# A minibinder for the PID domain of Rab GTPase-activating protein 1

The target is the PID domain of human Rab GTPase-activating protein 1.

Target sequence: EDSVVFSKLTYLGCASVNAPRSEVEALRMMSILRSQCQISLDVTLSVPNVSEGIVRLLDPQTNTEIANYPIYKILFCVRGHDGTPESDCFAFTESHYNAELFRIHVFRCEIQEAVSRILYSFATAFRRSAKQTPLSATAAPQTPDSDIFTFSVSLEI

Starting binder sequence: REALRRLRRAAFRLLEEKEALMLRRAREIRARGEGGEEEAERFMRRFIEEANRFLGEIMILEEEAR

Backbone model:
Amino acid sequence: EDSVVFSKLTYLGCASVNAPRSEVEALRMMSILRSQCQISLDVTLSVPNVSEGIVRLLDPQTNTEIANYPIYKILFCVRGHDGTPESDCFAFTESHYNAELFRIHVFRCEIQEAVSRILYSFATAFRRSAKQTPLSATAAPQTPDSDIFTFSVSLEI
Amino acid sequence: REALRRLRRAAFRLLEEKEALMLRRAREIRARGEGGEEEAERFMRRFIEEANRFLGEIMILEEEAR
């Protein structure tokens, strides 16, 4: 399992959200946390490259783990829009499905160009499985659990 | 850009409906007693991983369209 490490991040905090995959709600919370954060924490973020991996929040000085978030419990990632105060921010939502609670975690990047790379790393982790090979991607899924992806909004629209 | 946003909204709407159903199923599995908690977690993990593969494709397309 390889991970990409991102430094010079500031953790702005977390908040509960009602809809874990809502861009509107996530951007609202991002704006609130960025503008109202009184206590922030410098962090290093480690993003795995497979869905079996774990996102880790590290203390940049001691490299000790502050928190971790398995990829399969992360339901959404979003970045602040260009031209807004949140353009240097990104966020992800985590789930606690046993309690059906959802929490968003918001970060600010000192190096604004890193936001795109961070999102790309999350997307890579979402798309790859250590157990899957490219050849199995052509085979029909073996269970009804995969028929959520048979919702084919024609991708050419 | 607008076609991508329409695709994303439609996909997320369908995903939310399916997810609610899967969560209901996971609660039923947990209620079965010993071993149910672990089985329910494996069930939801499989669903989330499949959903997130689709999400990852959308995220890549959105970043490339910026």

All structures and binding effects described here are predictions, not measurements.

## The face of binder helix 1

With Phe12Asp in place, the binder is predicted to match its parent, the best design so far. Binder Phe12 rests against target Arg21 and Phe76, which the short aspartate only grazes. The binder also shifts, and its Arg8 trades a salt bridge with target Glu23 for a hydrogen bond to the backbone of target Cys77. This rearrangement may offset the missing ring. Phe12 stays.

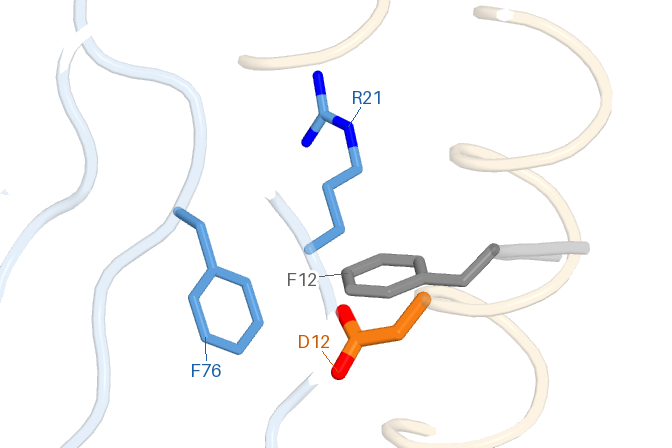
Phe12Asp beside target Arg21 and Phe76, with the old side chain in gray, the new one in orange and target residues in blue. Each close-up shows one of several predicted models, with close polar atoms joined by dashes; the text goes by what most predictions agree on, which may be fewer bonds.

Predicted affinity following Leu23Tyr is essentially unchanged. The leucine lies against target Tyr97, whereas the tyrosine meets target Phe102. One aromatic partner seems to substitute for another, and the parent is kept.

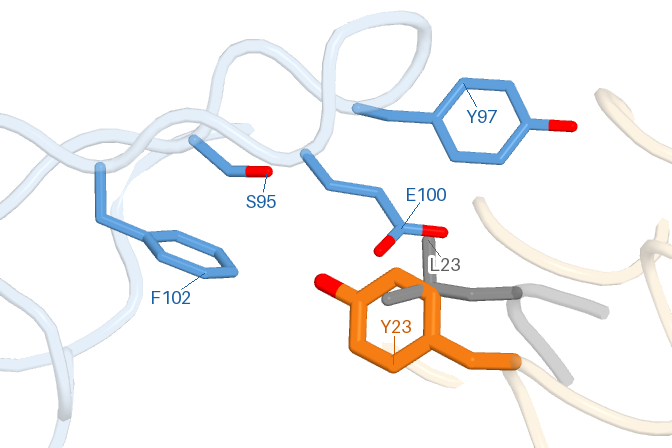
Leu23Tyr with target Ser95, Tyr97, Glu100 and Phe102.

## Along binder helix 2

The model says Arg53Tyr leaves the interface about as strong as before. Both side chains lean on target Arg127, so a flat ring apparently serves as well as arginine's long chain. The mutation is not carried forward.

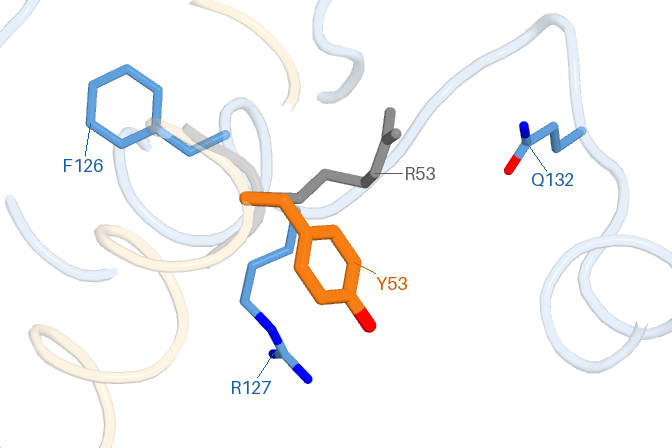
Arg53Tyr near target Phe126, Arg127 and Gln132.

Arg45Met in the binder is expected to lower affinity for the target. In the parent, Arg45 lies against target Tyr72, but the mutant cannot be placed reliably on the target, so there are no new contacts to compare. Arginine's charged, planar tip can interact favorably with an aromatic ring, and methionine may be a poor substitute for it. Arg45 stays.

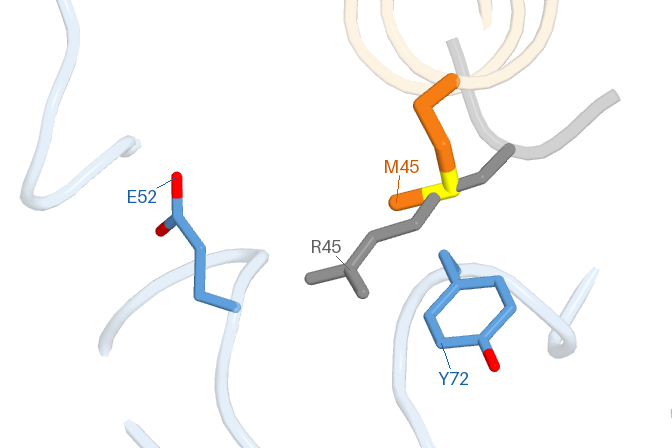
Arg45Met with target Glu52 and Tyr72.

Carrying Glu37Gln, the binder performs about as well as the parent in the prediction. The glutamate's hydrogen bond to target Asn98 fades to a glancing contact as the binder shifts, while binder Arg5 gains a salt bridge with target Glu23. The lost bond appears dispensable or compensated, and the parent stands.

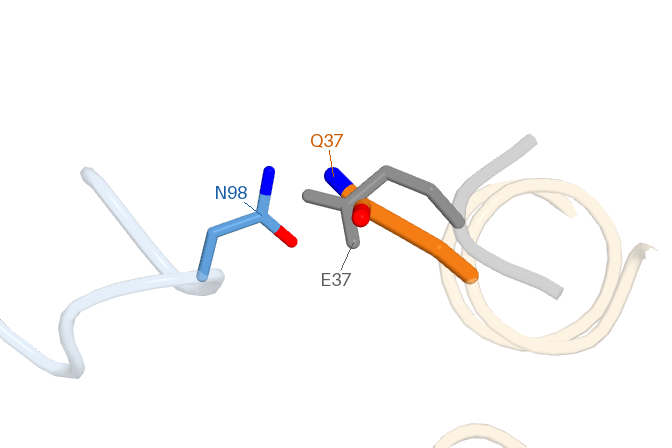
Glu37Gln beside target Asn98.

## The target's C-terminal segment

Computed affinity after Phe43Tyr turns out much the same. Binder Phe43 has no stable target contact in this parent, and the tyrosine reaches target Phe149. However, binder Glu50 loses its contact with that same ring, so the changes may cancel. The mutant is set aside.

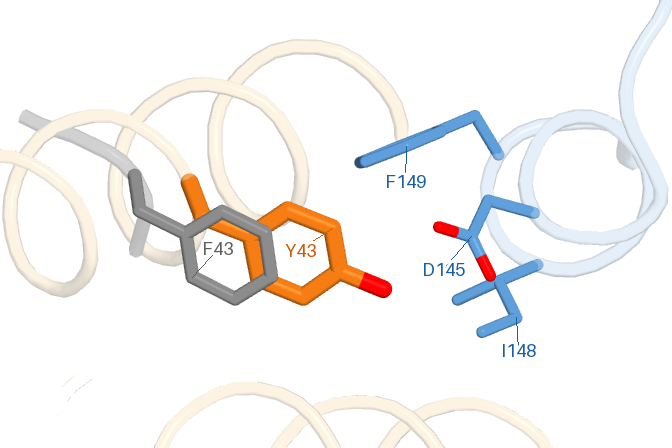
Phe43Tyr with target Asp145, Ile148 and Phe149.

According to the model, Leu14Glu strengthens the interface. Leucine contacts only target Phe151. Glutamate keeps that contact, extends to target Ser152 and Val153, and forms hydrogen bonds to both their backbones and to the serine side chain.

A loop often leaves backbone NH groups available, and a carboxylate is a good acceptor for them. Glutamate probably helps by anchoring this loop while its methylene groups still cover Phe151. This mutant becomes the parent.

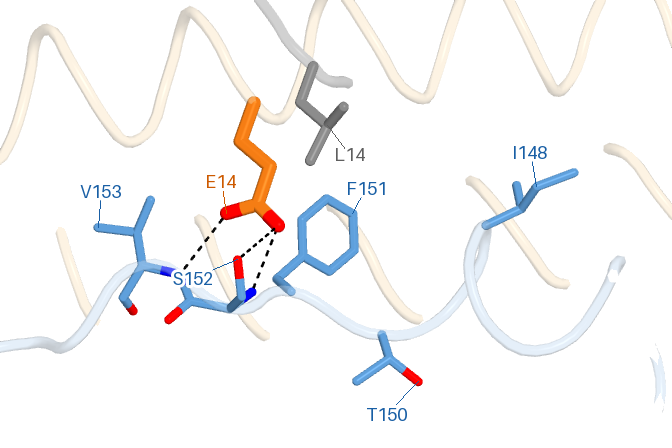
Leu14Glu with target Ile148, Thr150, Phe151, Ser152 and Val153.

## The target loops around Arg21 and Asn98

Glu19His is expected to raise affinity by a large margin. Binder Glu19 forms a salt bridge with target Arg21 and both touches and hydrogen-bonds to target Tyr97. Histidine instead nestles against target Pro20, Arg21 and Leu75, with a hydrogen bond to Arg21. Nearby, binder Leu15 gains contact with that arginine too.

The likely advantage is that an imidazole ring offers a flat packing surface along with a polar nitrogen, which suits a site of mixed character. A salt bridge is therefore not always the best use of a position. His19 joins Glu14 in the parent.

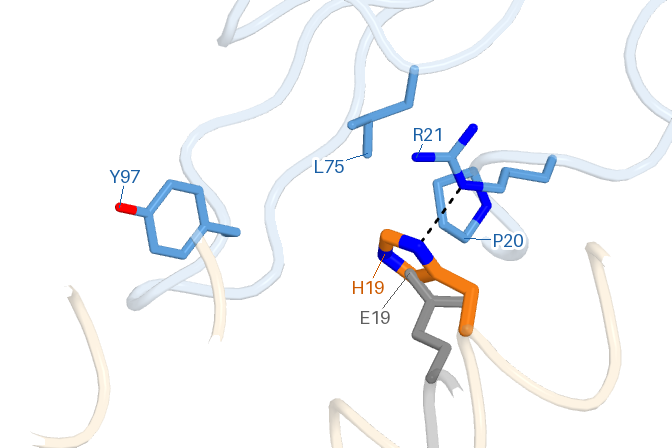
Glu19His among target Pro20, Arg21, Leu75 and Tyr97.

With Arg30Tyr, the binder is predicted to underperform the parent. Binder Arg30 hydrogen-bonds to target Asn98 and pairs with target Glu100, whereas tyrosine finds no lasting partner. This polar, acidic patch plausibly prefers a flexible, positive side chain. Arg30 is retained.

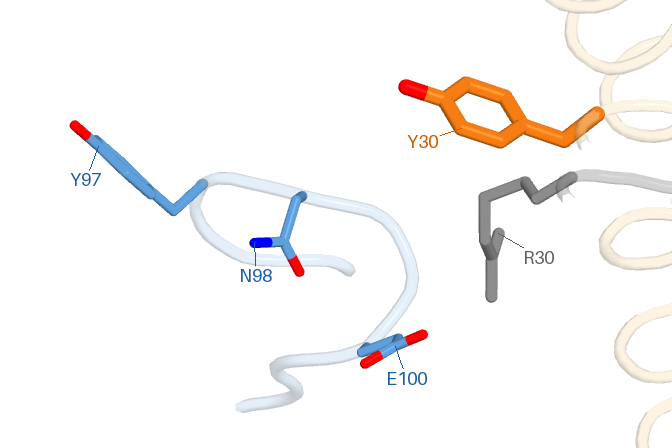
Arg30Tyr near target Tyr97, Asn98 and Glu100.

Modelled affinity following Glu16Asn stays about level. The glutamate touches target Ser22, while asparagine sits against target Pro20 and Arg21 and hydrogen-bonds to the arginine's backbone and side chain. The binder shifts, though, and its Leu7 leaves target Leu155 and Ile157. Local gains may be paid for elsewhere, and Glu16 remains.

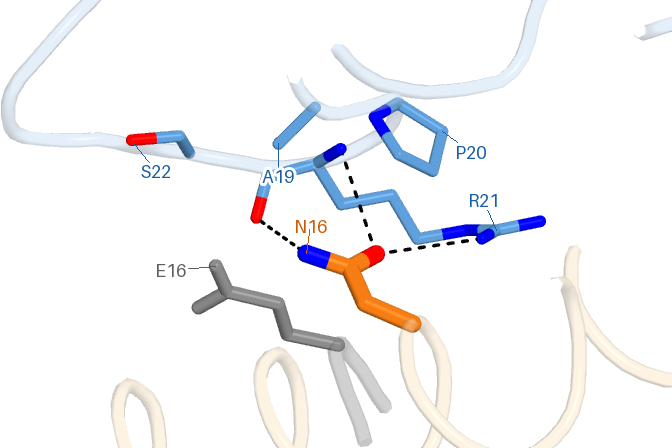
Glu16Asn with target Ala19, Pro20, Arg21 and Ser22.

## Aromatic and acidic patches on the target

In the model, Phe43Leu makes the interface stronger. In the current parent, Phe43 contacts target Ile148 and Phe149, but leucine only brushes Phe149, so the direct contacts do not explain the gain. Elsewhere, binder Glu16 gains a salt bridge with target Arg21, and binder Lys18 a hydrogen bond to the backbone of target Asp147.

A smaller side chain may let the binder settle differently against the target. That would fit the lack of benefit from tyrosine here, although tyrosine was tried in an earlier parent. Leu43 is carried forward with Glu14 and His19.

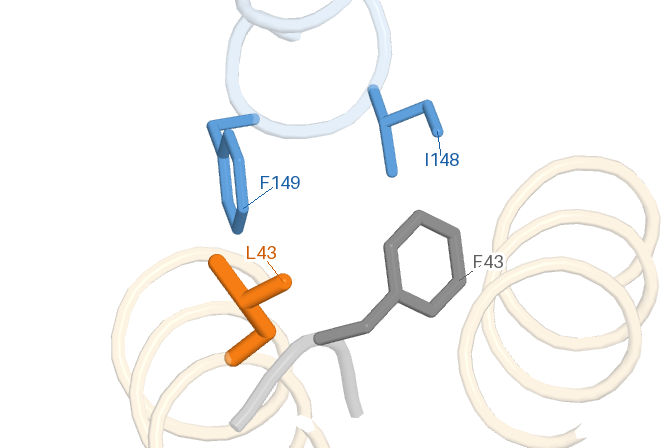
Phe43Leu beside target Ile148 and Phe149.

Arg27Ser is expected to leave affinity roughly intact. Serine gives up the arginine's salt bridge with target Glu100 and makes no persistent contact of its own. Water competes for exposed charges, so this pair may be worth little, or new contacts such as binder Leu21 with target Ile148 may compensate. The parent is unchanged.

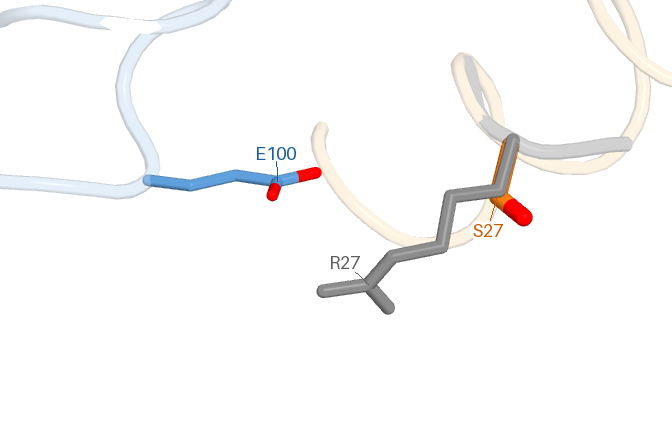
Arg27Ser with target Glu100.

With Lys18Arg in place, the binder probably falls short of the parent in predicted binding. The lysine donates hydrogen bonds to the backbones of target Asp147 and Thr150 and lies along target Ile148 and Phe151. Arginine keeps only the Phe151 contact and adds a salt bridge with Asp147, while binder Glu14 loses its bond to the backbone of target Ser152. Lysine's compact tip may fit among the backbone carbonyls better than a broad guanidinium group. Lys18 stays.

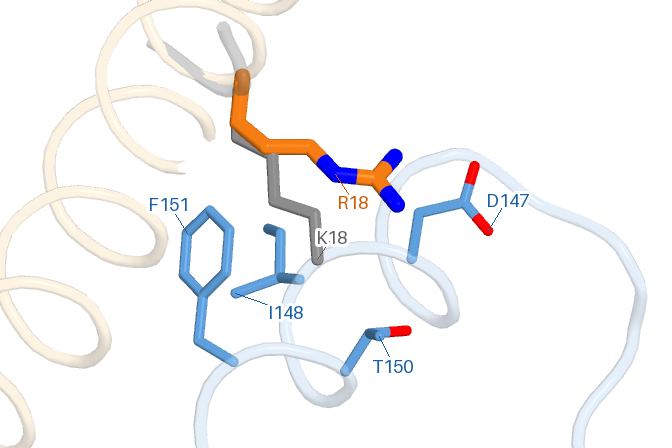
Lys18Arg with target Asp147, Ile148, Thr150 and Phe151.

Predicted affinity following Phe12Gln turns out lower. Glutamine still contacts target Arg21 and Phe76, but binder Lys18 loses its hold on target Asp147 and Ile148, and binder Met22 leaves target Phe149. Since aspartate was tolerated here in the starting design, loss of the ring is not a sufficient explanation. The cost may lie in these indirect changes, or depend on the parent. Phe12 is kept.

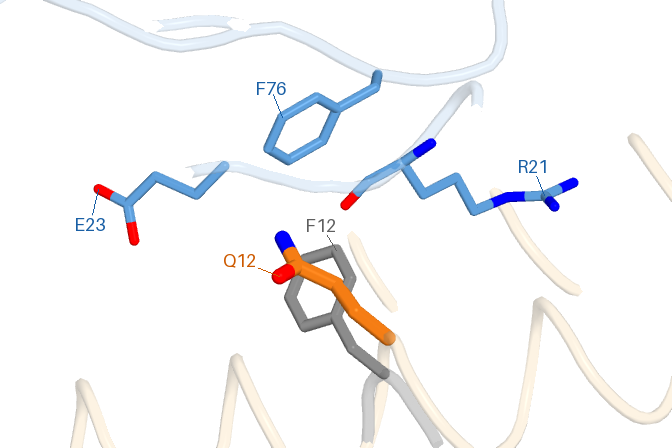
Phe12Gln near target Arg21, Glu23 and Phe76.

## The whole interface

The best design combines Leu14Glu, Glu19His and Phe43Leu. It is predicted to bind far better than the starting design, and its interface is modelled with confidence.

Final binder sequence: REALRRLRRAAFRELEEKHALMLRRAREIRARGEGGEEEAERLMRRFIEEANRFLGEIMILEEEAR

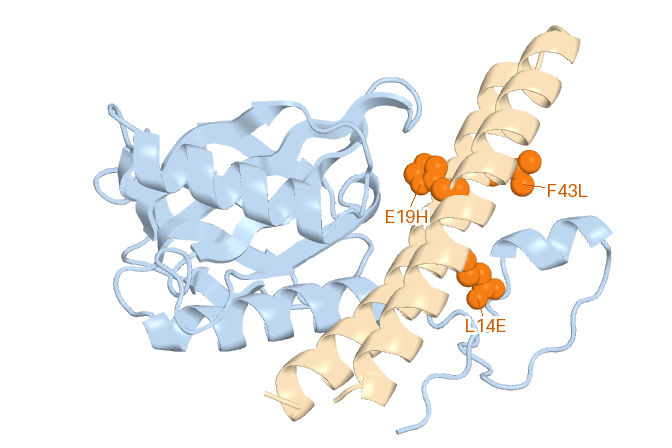
The final complex, with the target in pale blue, the binder in pale orange and the side chains changed by Leu14Glu, Glu19His and Phe43Leu as orange spheres.

The predictions favor a binder with a broad nonpolar face on helix 2. Binder Ile48, Leu55, Met59 and Ile60 cover a target surface that includes Tyr72, Leu75, Phe76, Ala123 and Phe126, while binder Phe47, Phe54, Ile58 and Leu61 hold the target's C-terminal segment. None of these positions was mutated, so their importance is inferred from the structure alone.

On helix 1, the predictions favor side chains that both pack and hydrogen-bond: glutamate at 14 and probably lysine at 18 for the backbone of that C-terminal segment, and above all histidine at 19 beside target Pro20 and Arg21. They also favor leucine over an aromatic ring at binder position 43, and arginine at 30 and 45, facing target Asn98 and Tyr72 respectively.

Binder positions 16, 23, 27, 37 and 53 each tolerate the one substitution tried. The changes to avoid, on these predictions, are Arg45Met, Arg30Tyr, Phe12Gln and probably Lys18Arg, which trades backbone hydrogen bonds and packing for a salt bridge.